# Minibinder designs against a Pseudacidovorax CNP1-like protein

The target is a CNP1-like family protein from Pseudacidovorax.

Target sequence: MPRIPTARHPQVPSARWRSTAAAKFTHLLATATLVAGTAHAQLVDNPDWQESAVPPPPAYDVKRALQIEMPAYMTLKFGIDPKTIVITPDGVVRYVVLGWREGGGTVNAFYEGVRCATAEYKTYARSADGAWRLVDNPDWKRIDERNSIYTYELSRQALCRGRAPRASVTDMVRELKRPEILLN

Starting binder: QLARFLRALEKYFKDKYGFKDEDDFFDFMMELENPVARNPGLSEEEIFEAAEELARRFEERRRRRRR

The predicted pose of the binder on its target:
């Protein structure tokens, strides 16, 4: 009979003592896991989360813009004014992004916020000639390469580390200036 | 290469459709380069056809704003 010779003796004793230890340990682990998991879920998934009030768009300066690395096929250029970057207490990163055509005469500005925790962004206002136009009832949108490639690249390169903002604006700026970021 | 093709499209549509509002042309190029050009299944001919349809939509939006 193959089973006897296959007595994968291997610590199959594990079955006897592991069952006993596993049963007791499983009950303790399950209890602790449930409590810890519940607490973490409530803290992370705060259903009462509200974005802090959005101030008027900040002043920006095209000359300060740090370029965001874009896929090589794109003709549009994007940059971020590092003096406009703010991390709000609710975990949103707000900033002014600048977009332009190479050889074009106008620089477009976008006042936006990124929520790294949910991978979403919101556009608060836009300017094309120095005059801001507010977005009416702006909504959170998923950060997606096809929805907004520059928001995706900015978030990935500089603003977010996983599901959290980087520790400081200084750290975000350092990432944008890192010469060895080879993207696309 | 896609980059050279998109530069050629930029010049063609700028000239042909007479985008005078730089905001509209920036938005046109954004919609072309994000959803259209990132579609890996599209040929250059298909991208051009999508760009033409997109340009007609922008002309219609522009006309409505003036009215």
């Amino acid at each position: 009979m193959p089973r006897i010779p296959t007595a994968r003796h291997p610590q199959v004793p594990s079955a006897r003592w592991r069952s006993t230890a596993a049963a007791k340990f499983t009950h303790l682990l399950a209890t602790a896991t449930l409590v810890a998991g519940t607490a973490h879920a409530q803290l992370v998934d705060n259903p009462d989360w509200q974005e802090s009030a959005v101030p008027p768009p900040p002043a920006y300066d095209v000359k300060r813009a740090l370029q965001i690395e874009m896929p090589a096929y794109m003709t549009l250029k994007f940059g971020i004014d590092p003096k406009t970057i703010v991390i709000t207490p609710d975990g949103v990163v707000r900033y002014v992004v600048l977009g332009w055509r190479e050889g074009g005469g106008t620089v477009n500005a976008f006042y936006e916020g990124v929520r790294c925790a949910t991978a979403e962004y919101k556009t608060y206002a836009r300017s094309a000639d120095g005059a801001w136009r507010l977005v009416d009832n702006p909504d959170w949108k998923r950060i997606d390469e096809r929805n907004s490639i520059y928001t995706y690249e900015l978030s990935r390169q500089a603003l977010c580390r996983g599901r959290a903002p980087r520790a400081s604006v200084t750290d975000m700026v350092r990432e944008l200036k890192r010469p060895e970021i080879l993207l696309n | 290469q896609l980059a050279r093709f998109l530069r050629a499209l930029e010049k063609y549509f700028k000239d042909k459709y007479g985008f005078k509002d730089e905001d509209d042309f920036f938005d046109f190029m954004m919609e072309l380069e994000n959803p259209v050009a990132r579609n890996p299944g599209l040929s250059e001919e298909e991208i051009f056809e999508a760009a033409e349809e997109l340009a007609r939509r922008f002309e219609e939006r522009r006309r409505r704003r003036r009215r």

All structures and changes in binding described here are computed, and nothing has been measured at the bench.

## 1. E33L

E33, in the binder's second helix, lies against target M74 and T75. It hydrogen-bonds to T75 and to the backbone of T75 and L76, and has a backbone hydrogen bond with target Y73. With leucine here, predicted affinity falls sharply, and the binder can no longer be placed reliably. Leucine has no polar tip, so it probably leaves this target loop without the partner that anchors it.

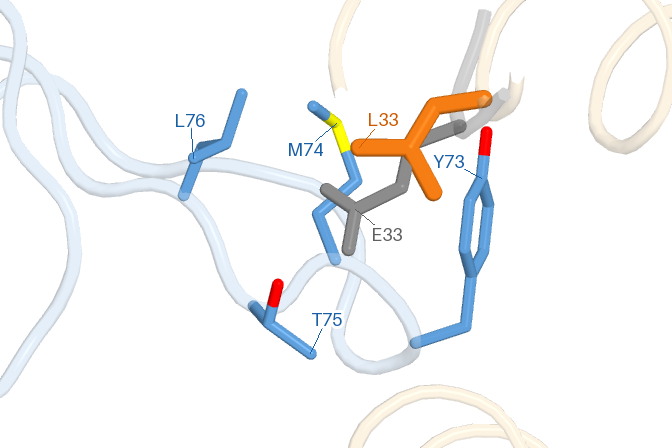
E33L laid onto the earlier pose beside target Y73, M74, T75 and L76, with the old side chain gray, the new one orange and target residues blue. Here and below, any dashes link polar atoms that lie close in one sampled model; a bond that most other predictions lack is treated as absent in the text.

## 2. F25Y

Binder F25, also in helix 2, rests against target R101. The tyrosine version is a poorer predicted binder. Y25 still meets R101, but binder L6 loses touch with target Y73. The added hydroxyl may disturb how the helices sit, though the contacts do not show how.

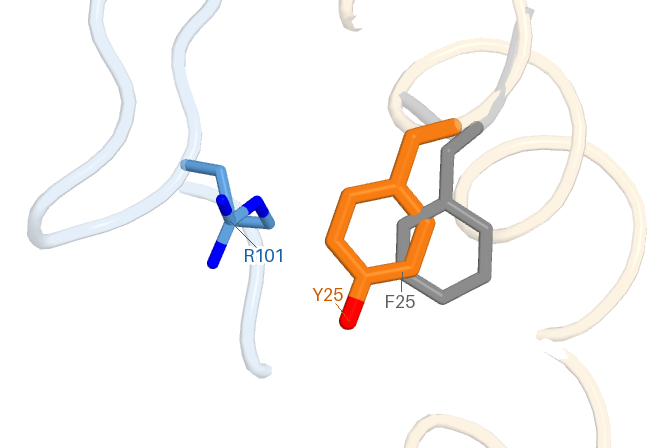
F25Y beside target R101, with the old binder laid onto the new pose.

## 3. M30V

From helix 2, binder M30 reaches a hydrophobic patch formed by target L76, F78 and Y150. Valine brings a predicted loss. V30 touches only L76, so the short, branched side chain seems unable to span the patch as methionine does.

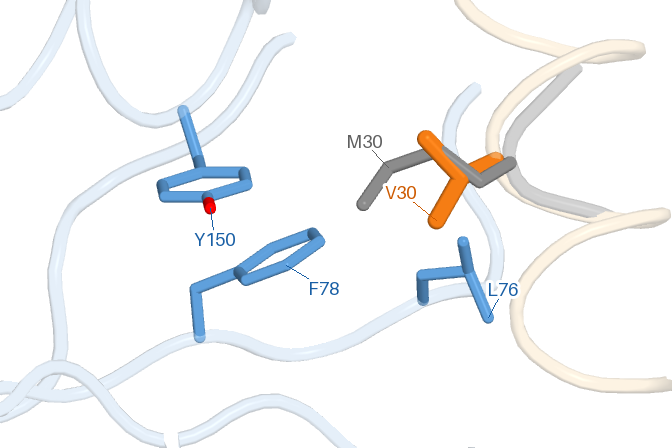
M30V with target L76, F78 and Y150.

## 4. D23N

Binder D23 sits at the start of helix 2, against target A128. Predicted affinity rises with asparagine, and D23N enters the working design. N23 keeps the same contact and adds none, so the interface offers no clear explanation.

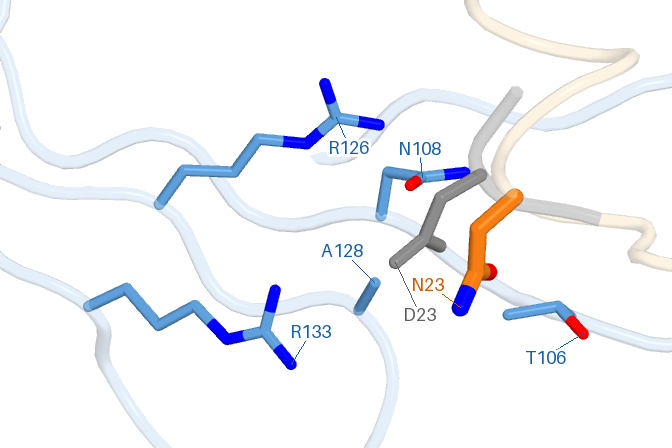
D23N among target T106, N108, R126, A128 and R133.

## 5. M29Y/M30W/E33L/R38G

These substitutions all fall in helix 2. Binder M29 touches target L76, M30 covers the neighboring hydrophobic patch, and E33 holds the T75 loop. R38 lies against target Y73 and forms a salt bridge with target E145.

The result is a large predicted loss, with no dependable pose. E33L did similar damage alone and could account for it, leaving the effects of the bulky rings and the glycine unknown.

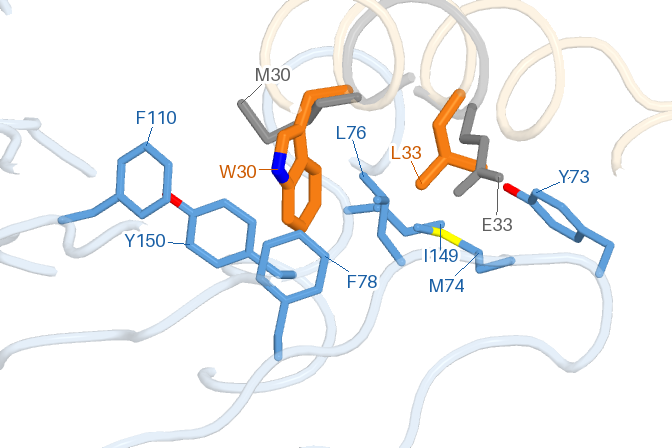
M30W and E33L laid onto the earlier pose, near target Y73, M74, L76, F78, F110, I149 and Y150.

## 6. A3W/K14N/F25L/E33D

In the binder's first helix, A3 touches target Y73 and K14 sits near the like charge of target R101. In helix 2, F25 leans on R101 and E33 hydrogen-bonds to the T75 loop.

This design is a much poorer predicted binder, and its placement is uncertain. Aspartate keeps the charge of E33 but may be too short to reach the loop's backbone. With the other substitutions present, that remains only a suspicion.

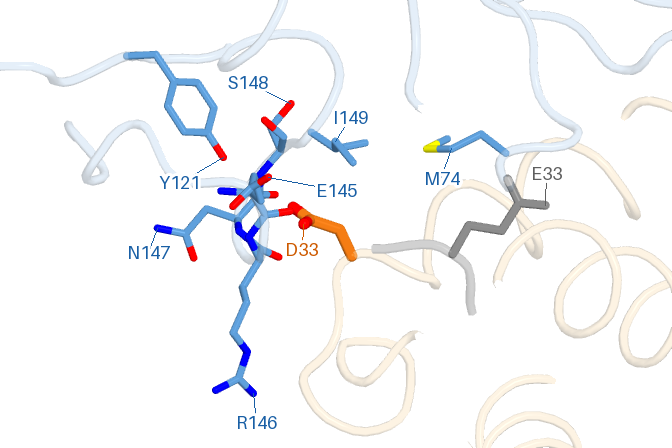
E33D laid onto the earlier pose, with target M74, Y121 and E145 through I149.

## 7. E52Q

E52 lies in the binder's third helix and has no lasting contact with the target. Predicted affinity is essentially unchanged by glutamine, and the working design keeps E52. Q52 also stays clear of the interface, which probably explains the tolerance. Elsewhere, binder N34 picks up a contact with target S148, to no evident benefit.

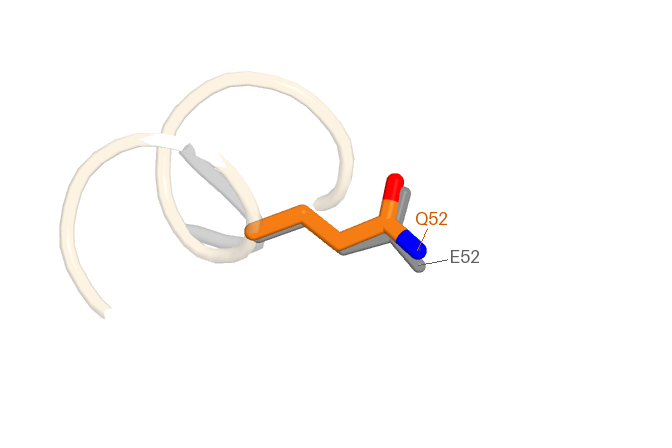
E52Q, with no target residue close enough to be drawn.

## 8. E33N

Asparagine replaces the binder glutamate that hydrogen-bonds to target T75 and the surrounding backbone. Predicted affinity falls steeply. N33 still touches M74 and hydrogen-bonds to T75, but the backbone bonds involving Y73, T75 and L76 are gone. Binder R38 also parts from Y73.

Taken with the leucine and aspartate designs, this suggests that polarity alone is insufficient. The loop appears to need glutamate's reach, and perhaps its charge too.

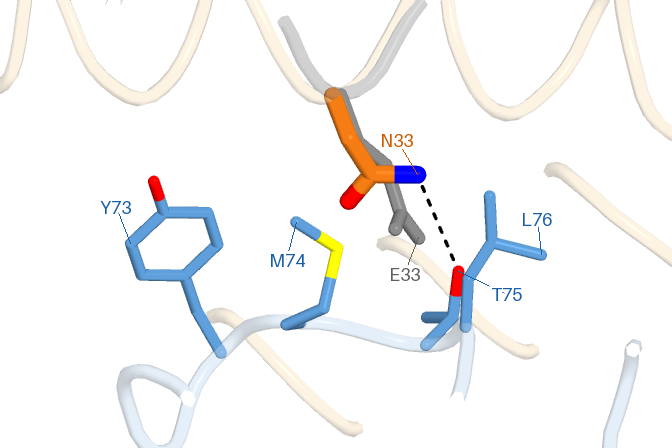
E33N beside target Y73, M74, T75 and L76.

## 9. A37Q

Binder A37, late in helix 2, only grazes target Y73. Glutamine makes a poorer predicted binder. Q37 meets target P71, Y73 and I149 and has a backbone hydrogen bond with Y73, while binder R38 loses its Y73 contact. The larger side chain may crowd this corner, costing more than its new contacts return.

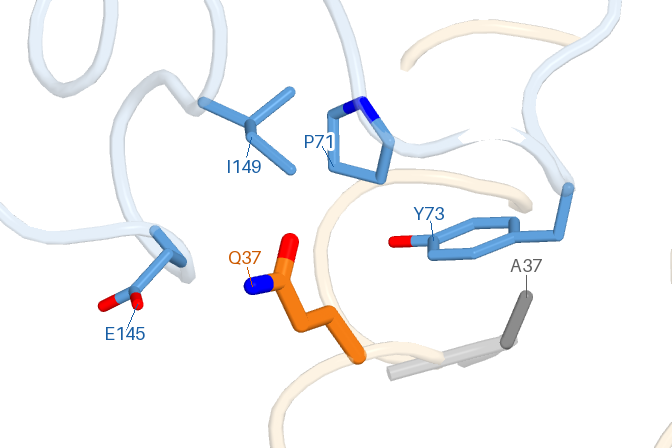
A37Q near target P71, Y73, E145 and I149, with the old binder laid onto the new pose.

## 10. A3K

A3, near the start of binder helix 1, touches target Y73. Lysine gives a predicted gain, so A3K joins D23N in the working design.

K3 lies along target Y73 and T75, although it comes near the like charge of target K77. Binder R7 gains a salt bridge with target E102, and binder N34 a hydrogen bond to the backbone of target R146. The long lysine stem may seat helix 1 better, with these added interactions outweighing any repulsion.

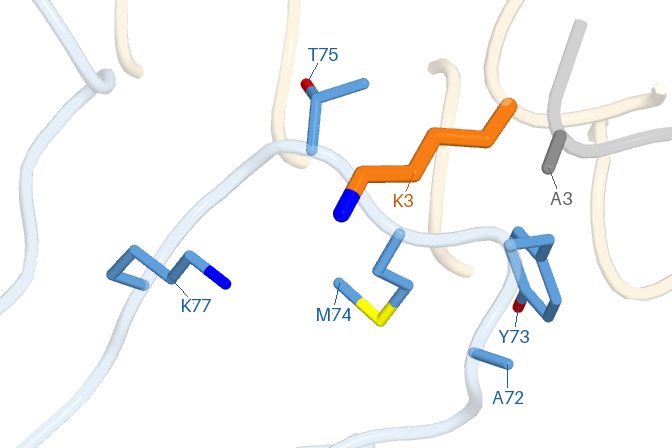
A3K with target A72, Y73, M74, T75 and K77.

## 11. E22D

Binder E22, in the loop before helix 2, forms a salt bridge with target R101. Shortening it to aspartate leaves predicted affinity about level, and the working design stays as it is. The pose shifts, and D22 instead hydrogen-bonds to the backbone of target G105 and touches T106. These contacts may offset the lost bridge.

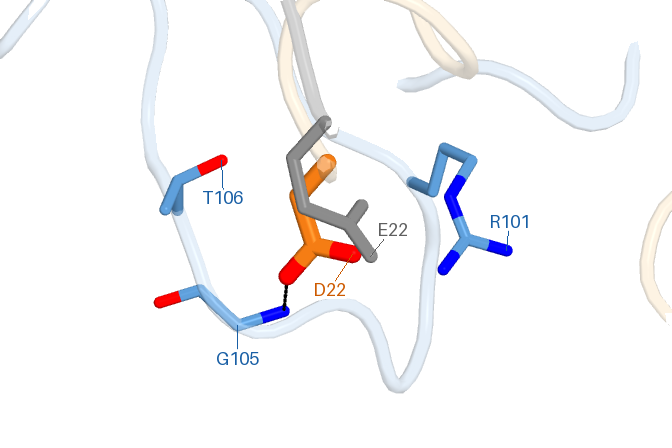
E22D near target R101, G105 and T106.

## 12. R7K

In helix 1, binder R7 rests on target T75 and pairs with target E102. Lysine yields neither a predicted gain nor a clear loss, and R7 is retained. K7 keeps the T75 contact without the salt bridge, which suggests that the bridge contributes little and is unlikely to explain the A3K result alone.

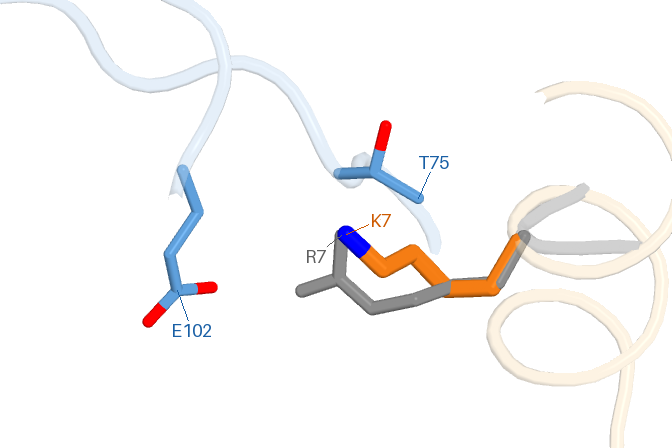
R7K with target T75 and E102.

## 13. F25I

Isoleucine replaces the binder's F25 ring, which lies against target R101. Predicted affinity falls. I25 still touches R101, but the pose shifts: binder F26 now meets R101 as well, and binder N34 loses its hydrogen bond to the target R146 backbone.

Since tyrosine also fared worse, neither aromaticity nor hydrophobicity seems sufficient. The particular shape of phenylalanine's nonpolar ring may be what fits here.

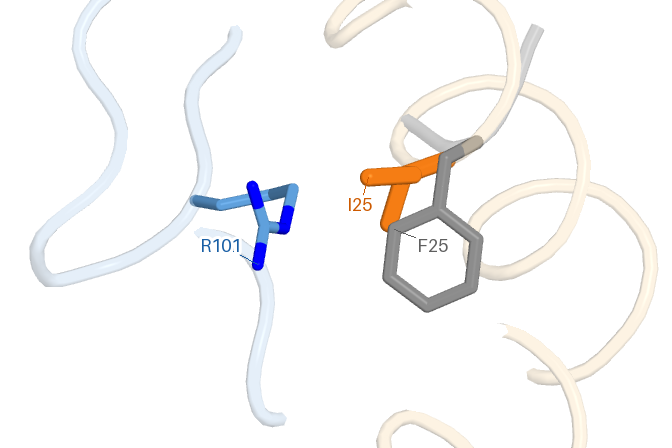
F25I beside target R101, with the old binder laid onto the new pose.

## 14. L2D

Binder L2, at the start of helix 1, sits against the ring of target Y73. A predicted loss follows the change to aspartate. D2 hardly reaches Y73, and a new contact between binder R38 and target R146 does not compensate. A short, charged side chain is probably a poor cover for this aromatic surface.

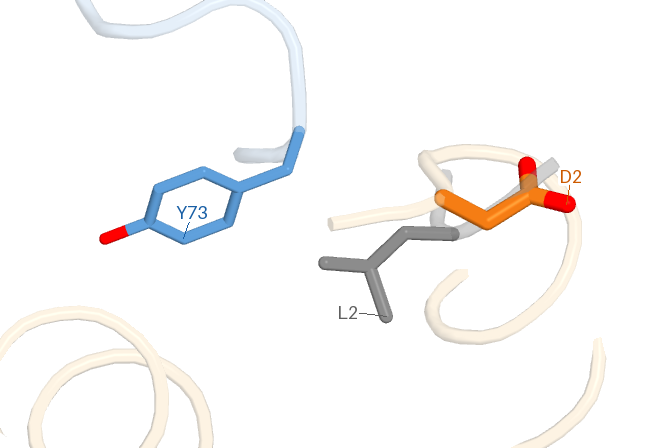
L2D beside target Y73.

## 15. E22D/N23E/P35H/A37G

Binder E22 pairs with target R101, and N23 touches target A128. Further along helix 2, P35 just brushes target R146, while A37 now rests against target Y73. The combination is a better predicted binder and becomes the working design.

The pose shifts. E23 keeps the A128 contact and forms salt bridges with target R126 and R133, while G37 has a backbone hydrogen bond with Y73. D22 only skims target T106, and H35 has no stable target contact. Elsewhere in the binder, D21 takes up a salt bridge with R101, V36 meets Y73, R38 touches R146, and K14 is no longer close to R101. N34 gives up its hydrogen bonds to the backbone of target R146 and I149.

Glutamate may reach arginines that the original D23 did not, and glycine may let the helix approach Y73 more closely. Neither can be credited separately, and E22D alone made little difference.

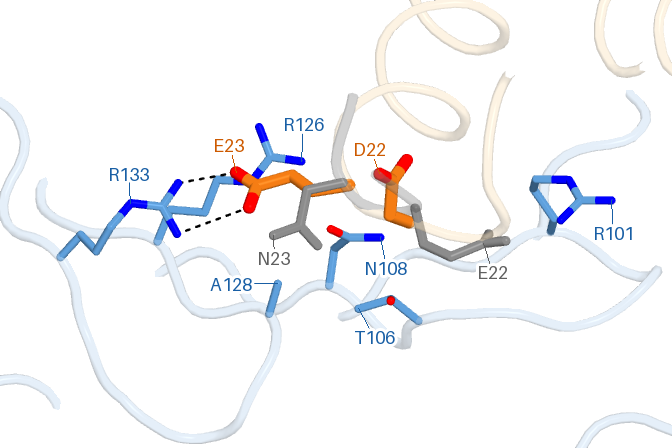
N23E and E22D among target R101, T106, N108, R126, A128 and R133.

## The resulting binder

Design 15 is the best overall. It differs from the start by A3K/E22D/D23E/P35H/A37G and is a far better predicted binder, with a confidently modelled interface.

Final sequence: QLKRFLRALEKYFKDKYGFKDDEDFFDFMMELENHVGRNPGLSEEEIFEAAEELARRFEERRRRRRR

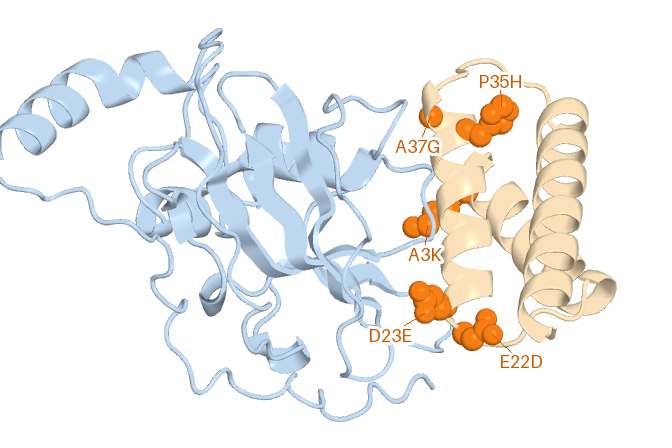
The whole final complex, with the target pale blue, the binder pale orange and side chains that differ from the start as orange spheres.

## What the predictions favor

Binder helix 2 carries the center of the interface. The predictions most strongly favor glutamate at position 33, hydrogen-bonded to the target's T75 loop. They also favor a long hydrophobic side chain at 30, spanning target L76, F78 and Y150, and phenylalanine at 25 against target R101. Binder F26 nestles among target L76, F78, G99, W100, N108 and F110. It looks central but was never substituted.

Around target Y73, the predictions favor leucine at binder position 2, lysine over alanine at 3, and a small residue at 37. Acidic binder residues at 10, 21, 23 and 27 complement target R101, R126 and R133 in the best design. Charge alone is an unreliable guide, however: asparagine outperforms aspartate at 23, and the salt bridges from 7 and 22 appear dispensable.

The predictions argue against shortening or replacing binder E33, trimming M30, putting tyrosine or isoleucine at 25, placing aspartate at 2, or enlarging 37 to glutamine, even though that adds contacts.